# Side chains at the interface of a minibinder and an Oceanospirillum DUF551 protein

A tryptophan on a loop marks this site on the DUF551 domain-containing protein from Oceanospirillum. The rest of the site mixes aromatic residues on strands with acidic side chains and a short basic loop.

Target sequence: MTTRFPDIEIYVNDPELEQIVQWLNEVFASVEEPVRLDKRTLLYKTINADGKEIPVNVVEKAAGKYWSVWFDSPESPWATDIDCARAAFAYFNTTIRCSVGSWEPDQPMDLWWQISKKGEGEISWPD

Starting design, a helical minibinder of 90 residues: NEEELKKIVLIAIKIMRSAVDFLEEISDKVDKETKEEIGEELLDLFEILADLMEKLFKQLPHSDSVFRLRRMFFISYKQSKSDVKEIVNQ

Structure prediction before any mutation:
């Protein structure tokens, strides 16, 4: 597989902001002070090991108790959302949800990949 | 083109989140009837915006990027509606 997604997005079940920032500092060479875009949204400027800037958008309770973490660049450490979700699960030890990978024309809108203490696999996450 | 769609999606999300922030800011500065009225207008605005966004998504080639942006928008749409309802009921 040579394809790297242009961005990566995961949903983390009810984390603390401090945990997210600590994780970003472990993953990236540097993490700058965030810009607050709205009451729930912080934009972090991170720099990876190659000196490339990766914007990271963190949304508190983006979907119920889940916070979203969106890496808006192909330069993140992960090629796919599932790769990122596995790293997040190892760090947060809580349920992580993300896209299931390559889209298929008949893929349901509520089809997600979930990683939890019970394992990982496809789930339905409806409205 | 997918980069333009991404920009449009982010603008649409910002509209809804800003509207929620506006309602929250004025919620203790207006009477309950006014707050309810504004909330209903915002829900109507969000529905109009969602209809327009759906039309845009349907005009584009089926791809992973379009699917993911559509999902991102509708997650924000659903949460923004929930937020308006919560503020109105405070």
């Amino acid at each position: 597989m040579t394809t790297r997604f242009p961005d990566i997005e995961i949903y983390v079940n009810d984390p603390e902001l401090e945990q997210i920032v600590q994780w970003l500092n472990e993953v990236f060479a540097s993490v700058e002070e965030p810009v607050r875009l709205d009451k729930r949204t912080l934009l972090y400027k991170t720099i990876n090991a190659d000196g490339k800037e990766i914007p990271v958008n963190v949304v508190e309770k983006a979907a119920g108790k889940y916070w979203s973490v969106w890496f808006d660049s192909p330069e993140s450490p992960w090629a796919t959302d599932i790769d990122c979700a596995r790293a997040a699960f190892a760090y947060f030890n809580t349920t992580i949800r993300c896209s299931v990978g390559s889209w298929e024309p008949d893929q349901p809108m509520d089809l997600w990949w979930q990683i939890s203490k019970k394992g990982e696999g496809e789930i339905s996450w409806p409205d | 083109n997918e980069e333009e769609l991404k920009k449009i999606v982010l603008i649409a999300i910002k509209i809804m989140r800003s509207a929620v922030d506006f309602l929250e800011e004025i919620s203790d500065k207006v009477d309950k009837e006014t707050k309810e009225e504004i909330g209903e207008e915002l829900l109507d605005l969000f529905e109009i915006l969602a209809d327009l966004m759906e039309k845009l998504f349907k005009q584009l080639p089926h791809s992973d990027s379009v699917f993911r942006l559509r999902r991102m928008f509708f997650i924000s749409y659903k949460q923004s509606k929930s937020d308006v309802k919560e503020i109105v009921n405070q």

The binder's third helix meets that tryptophan, target W103, while its first helix touches target W70 and K39. All structures are modelled, and each outcome reflects a predicted interface score rather than a measured affinity. Every replacement is in the binder.

## L43→D + H62→F

Predicted affinity is about the same with L43→D + H62→F. In a binder loop, F62 keeps the histidine's packing against target W103 and adds E104 and P105, while binder F67 loses target Q107. Position 43, in helix 2, has no steady target contact either way. The starting design stays.

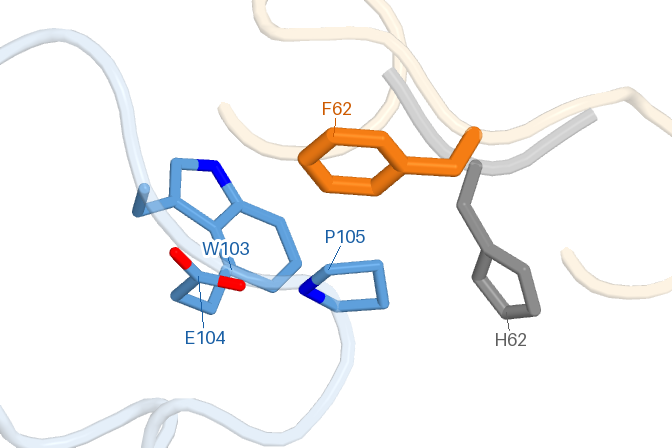
H62→F beside target W103, E104 and P105, with the old side chain gray, the new one orange and target residues blue. Only one of the repeated predictions is pictured each time, with dashes for its possible hydrogen bonds; the text follows the consensus of the predictions, so the two can differ.

## D64→Q

Predicted affinity rises sharply with D64→Q. In helix 3, the aspartate rests against target W103 and hydrogen-bonds to its backbone. Glutamine gives up that bond but lies against both target F5 and W103, and binder R68 gains a salt bridge to target E9. A longer, neutral side chain probably suits this aromatic patch near acidic residues. This variant becomes the best design so far.

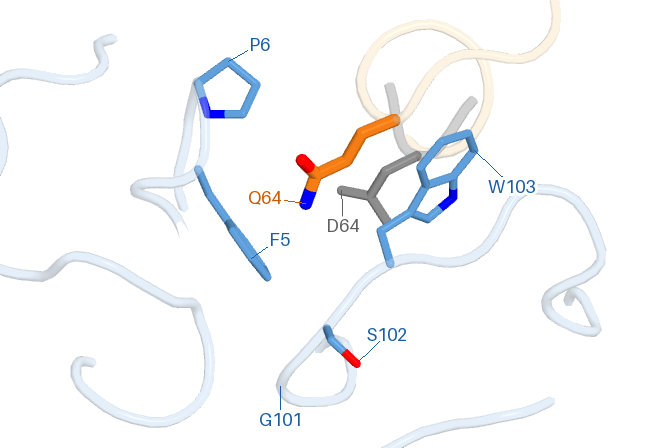
D64→Q with target F5, P6 and W103.

## R17→K + Q64→D

The R17→K + Q64→D variant is predicted to bind far more weakly than the best design so far. In helix 1, K17 keeps the arginine's links to target D38 and T41 but loses V59. Restoring D64 removes the contact with target F5 and binder R68's bridge to target E9. That reversal could explain the whole drop, leaving the lysine's effect unclear.

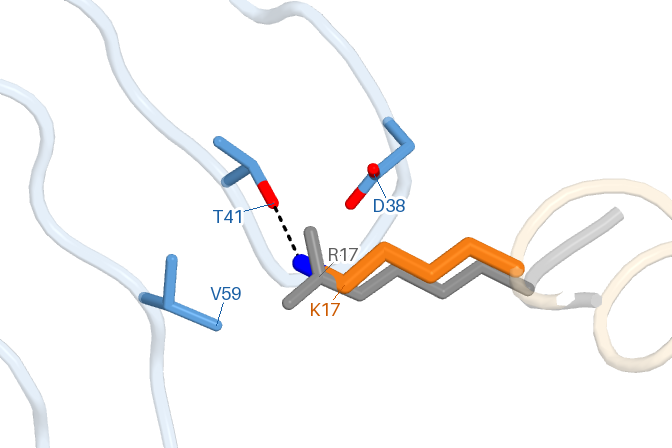
R17→K with target D38, T41 and V59.

## K6→R + L10→K

With K6→R + L10→K, predicted affinity falls. In helix 1, R6 adds a salt bridge to target D7 but leaves W70. K10 still touches target W70 and also pairs with D72, while binder R68 loses target E9. The added charge pairs may not make up for reduced nonpolar cover on the tryptophan.

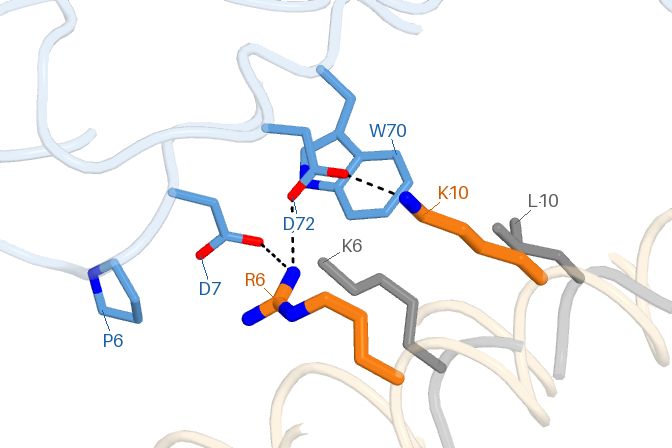
K6→R + L10→K with target D7, W70 and D72.

## Q64→N + D83→E

Q64→N + D83→E is far inferior by the score. The shorter N64 touches target W103 but not F5, and binder F67 loses target P108. Farther along helix 3, E83 preserves the salt bridge to target R40. The shortened amide is therefore the likelier cause, though it is not tested alone.

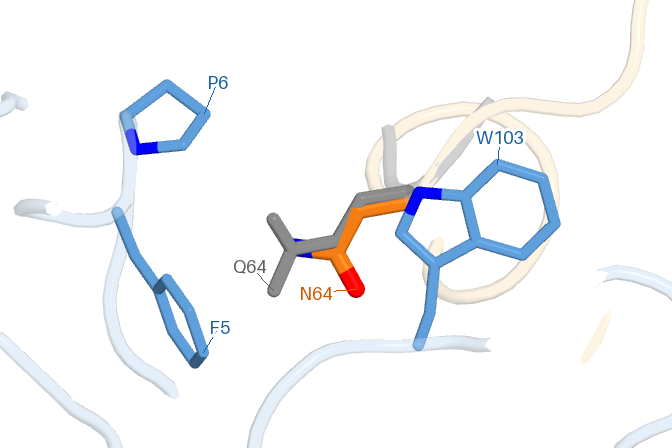
Q64→N with target F5, P6 and W103.

## Q64→K + I75→A

Predicted affinity is much lower with Q64→K + I75→A. K64 still meets target F5 and W103, although it adds a charge. In helix 3, I75 sits against target Y11 and W112, whereas alanine only grazes Y11 and A62. Lost hydrophobic packing plausibly contributes, and the lysine may too.

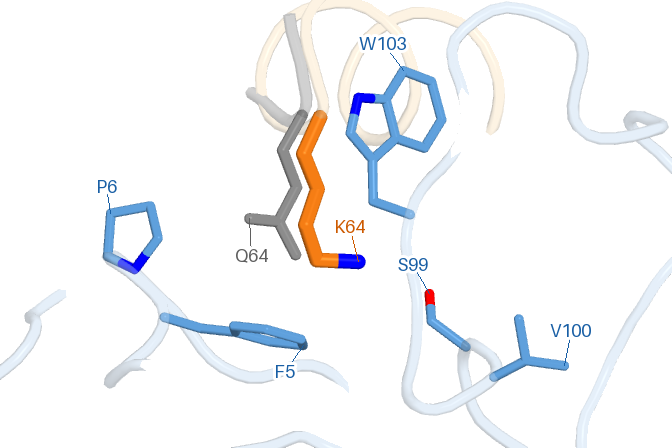
Q64→K with target F5, P6 and W103.

## F67→V + R68→M

F67→V + R68→M is far inferior by the score. Originally, these helix 3 neighbors hold different surfaces: F67 covers target W103, Q107, P108 and M109, and R68 pairs with target D7, E9 and D81. The variant cannot be placed reliably on the target, so its contacts are unknown. Removing ring and charge together probably costs a major anchor.

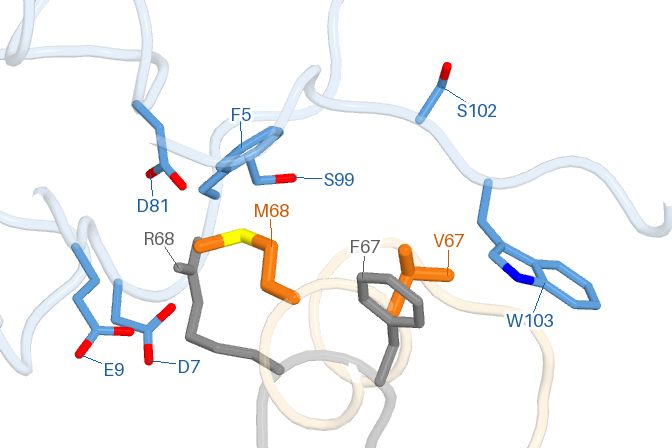
F67→V + R68→M with target D7, E9, D81 and W103.

## F74→L

F74→L leaves predicted affinity essentially unchanged. Both side chains merely brush target M109 from helix 3, suggesting that the ring contributes little here. The replacement is not carried forward.

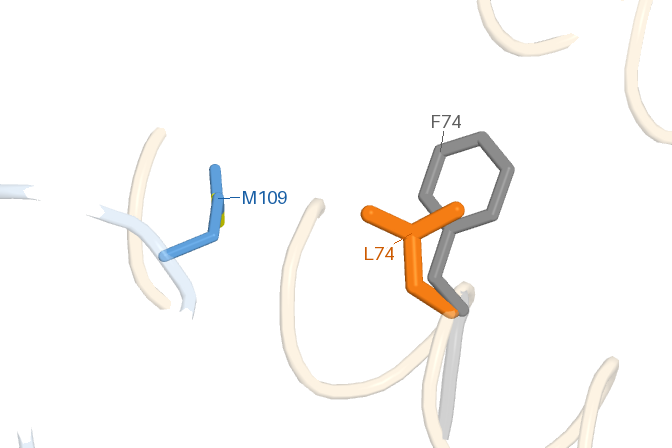
F74→L with target M109.

## M72→H + D83→T

Predicted affinity falls steeply with M72→H + D83→T. In helix 3, histidine trades methionine's packing against target E9 and W70 for a hydrogen bond to E9, and binder R68 loses its bridge to that glutamate. Neutral T83 gives up the salt bridge to target R40. Either replacement could be responsible.

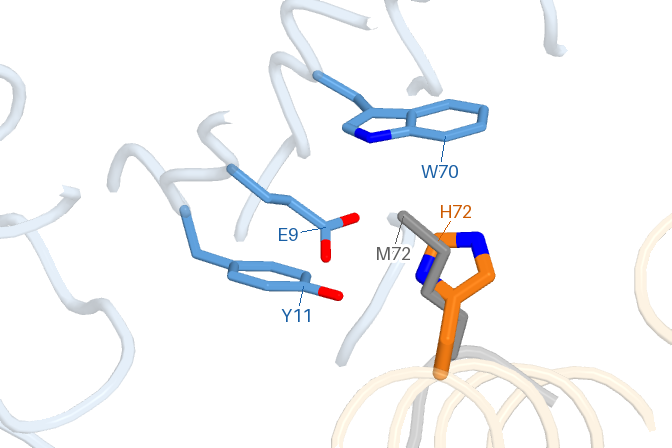
M72→H with target E9, Y11 and W70.

## E24→W + R71→Y

The E24→W + R71→Y variant is predicted to bind more weakly. In helix 1, W24 loses the salt bridge to target K39 and finds no lasting partner. In helix 3, Y71 keeps target M109 and W112 and adds W103, but its hydrogen bonds shift from S99 and L111 to Q107 and P108. Binder F67 loses target P108 and M109, so the two rings may compete for one loop.

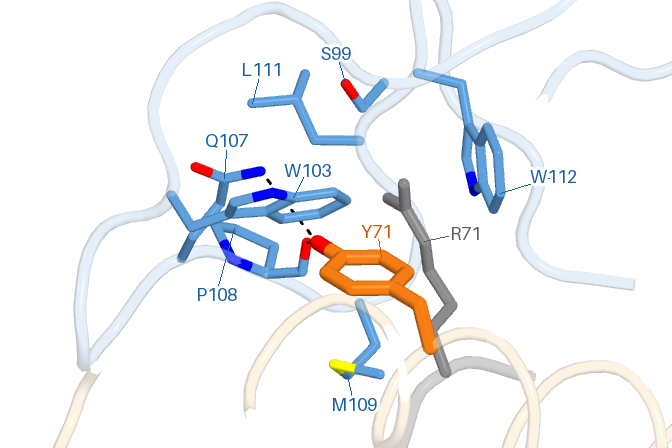
R71→Y with target W103, Q107, M109 and W112.

## R68→A + I75→M

Predicted affinity is lower with R68→A + I75→M. Alanine abandons the salt bridges to target D7, E9 and D81. M75 retains target Y11 and W112 and extends to W125, but that wider reach apparently cannot offset the missing charge.

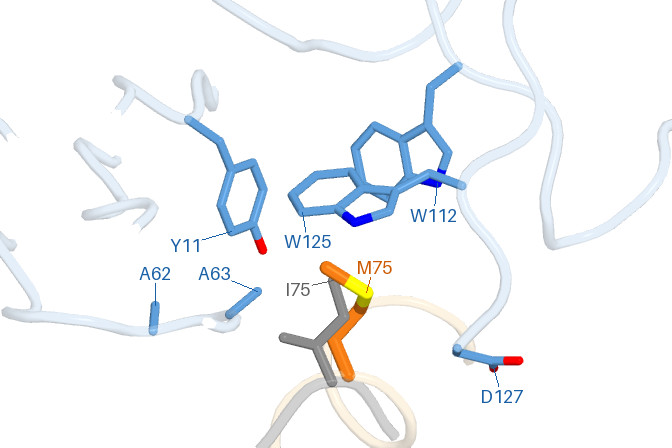
I75→M with target Y11, W112 and W125.

## Q64→N + F67→Y

Q64→N + F67→Y is predicted to bind much more weakly. N64 loses target F5, instead touching S102 and bonding to the W103 backbone. Y67 keeps target W103 and M109 but not Q107 or P108, and binder R71 loses target M109. Thinner packing around the tryptophan loop is a likely explanation.

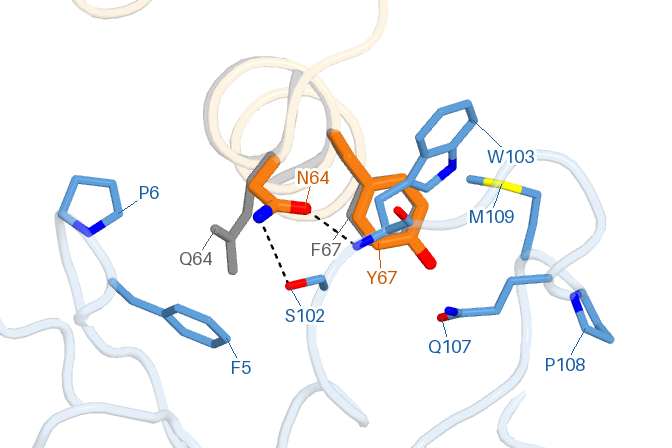
Q64→N + F67→Y with target F5, S102, W103 and M109.

## R68→K

Predicted affinity falls with R68→K alone. Lysine keeps the bridges to target D7 and D81 and the bond to the D7 backbone, but loses E9 and the packing against D7. Charge alone seems insufficient: arginine's broad guanidinium group can span more of this acidic cluster.

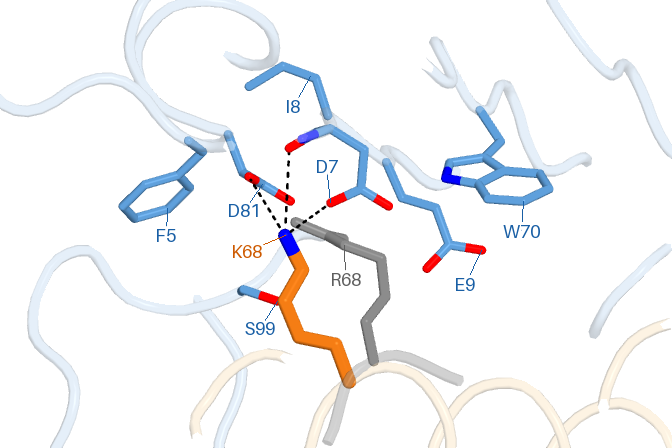
R68→K with target D7, E9 and D81.

## R70→E

By the score, R70→E is about level with the best design so far, which stays unchanged. Either side chain leans on target M109 from helix 3, so this contact appears indifferent to the sign of the charge.

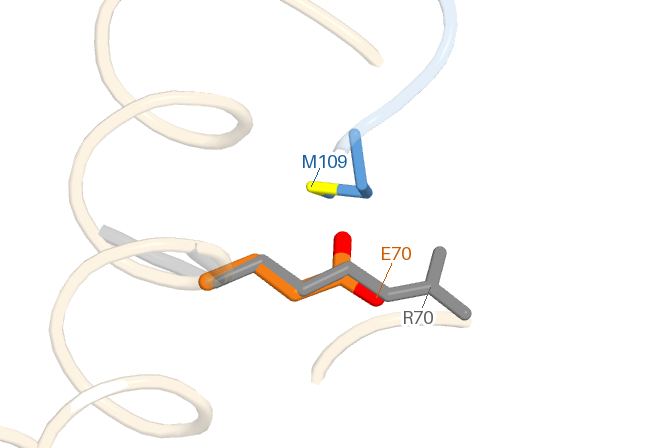
R70→E with target M109.

## Q64→P + F67→L

A large fall in predicted affinity follows Q64→P + F67→L. P64 keeps target W103 and exchanges F5 for P6, while L67 touches only target W103. Leucine probably covers too little of the loop, and proline may also constrain the helix backbone.

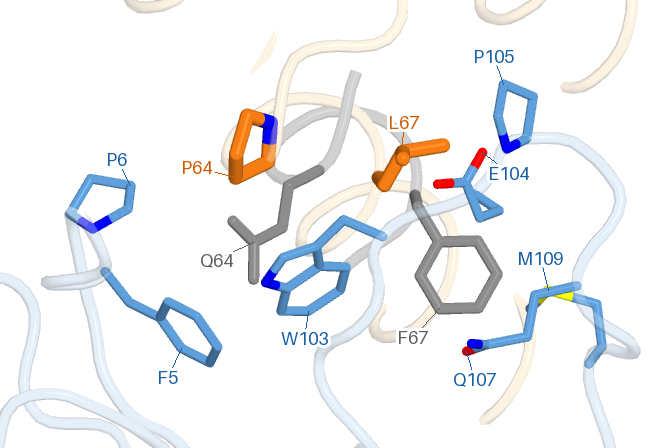
Q64→P + F67→L with target F5, P6, W103 and M109.

## F67→R

F67→R is inferior by the score. Arginine stays against target W103 and Q107 and hydrogen-bonds to Q107 and the P108 backbone, but no longer packs with P108 or M109. Polar bonds seem a poor substitute for the phenyl ring's nonpolar surface.

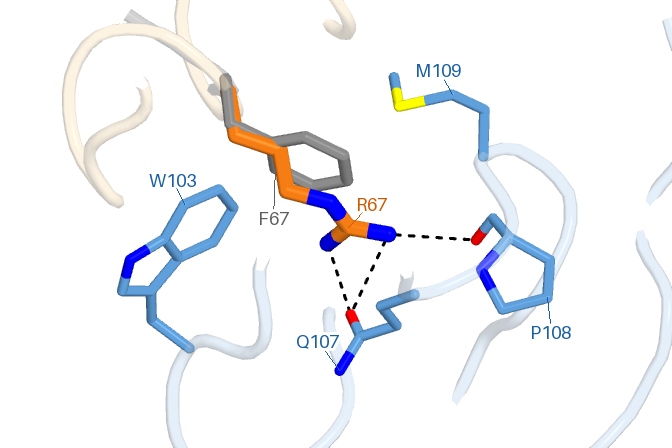
F67→R with target W103, Q107, P108 and M109.

## D83→P

With D83→P, predicted affinity is lower. The salt bridge to target R40 disappears, and proline makes no steady contact in its place. Since proline also disrupts helices, both charge and backbone shape may matter.

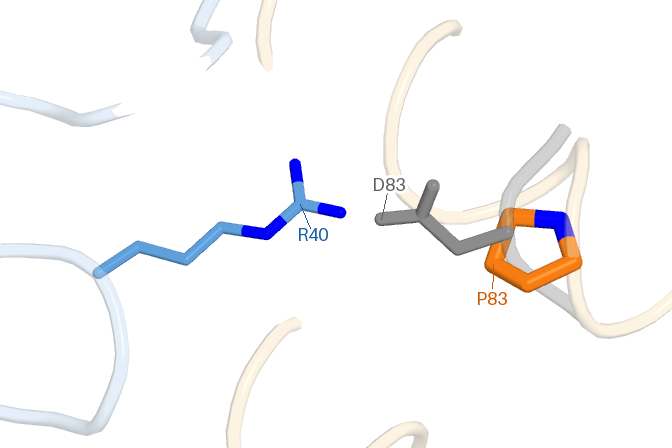
D83→P with target R40.

## E25→D + M72→Q

The E25→D + M72→Q variant is predicted to bind more tightly. In helix 1, D25 forms a salt bridge to target K39, which E25 does not hold in the best design so far. Q72 adds a hydrogen bond to target E9 and, unlike histidine, preserves the packing against E9 and W70. Either may help, and both are carried forward with Q64 as the new best design so far.

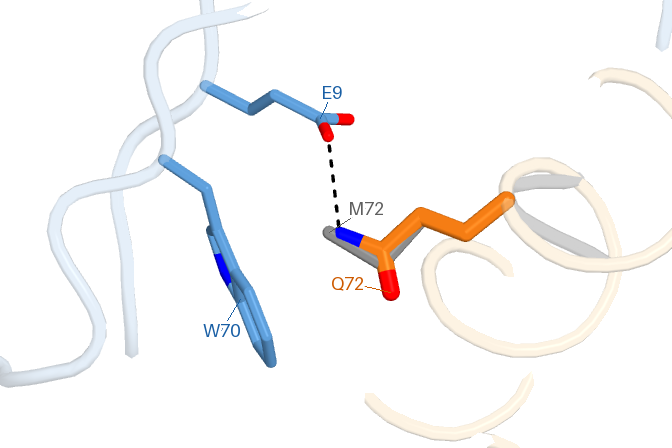
M72→Q with target E9 and W70.

## F67→Y + I75→L

Predicted affinity falls with F67→Y + I75→L. Y67 hydrogen-bonds to target Q107 but loses P108 and M109. L75 keeps target Y11 and W112 and adds A63, W125 and P126, while binder R17 loses its bond to target T41 and approaches the like-charged target R40. These losses may outweigh the leucine's broader contact.

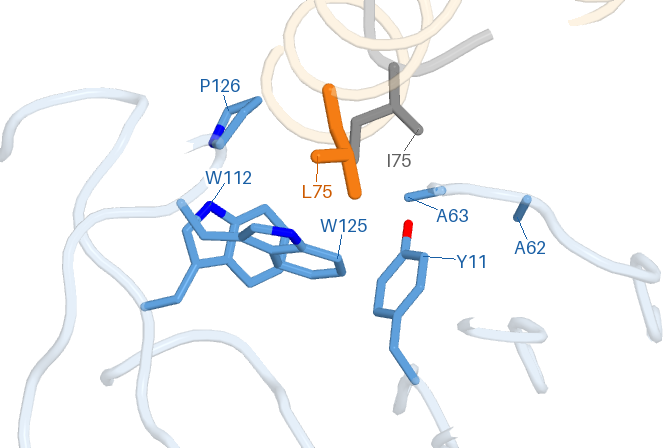
I75→L with target Y11, A63, W112, W125 and P126.

## D64→Q + E25→D + M72→Q

The best design overall carries these three replacements, and its predicted affinity is far higher than the starting design's. Its interface is modelled with confidence.

Final sequence: NEEELKKIVLIAIKIMRSAVDFLEDISDKVDKETKEEIGEELLDLFEILADLMEKLFKQLPHSQSVFRLRRQFFISYKQSKSDVKEIVNQ

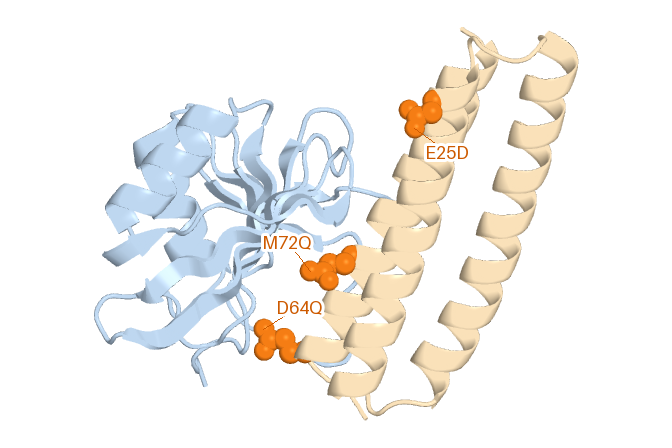
The final complex, with the target pale blue, the binder pale orange and the side chains changed by E25→D + D64→Q + M72→Q as orange spheres.

The predictions favor a binder whose third helix carries most of the interface. Around target W103, they prefer glutamine at binder position 64, long enough to reach target F5, and phenylalanine at 67 to cover target P108 and M109. Arginine at binder position 68 suits the target's D7, E9 and D81 cluster, and an acid at binder position 83 suits target R40.

Evidence from paired replacements is less certain. It supports binder R71 beside target M109 and W112, a side chain such as Q72 that retains packing on target W70, and a bulky hydrophobic residue such as I75 against target Y11 and W112. In helix 1, it favors binder K6 and L10 over target W70 and acids facing target K39.

Binder positions 43, 62, 70 and 74 tolerate the replacements tried. The predictions argue against shortening position 64, trading nonpolar packing for polar bonds at 67, replacing the arginine at 68 even with lysine, and putting proline at 83.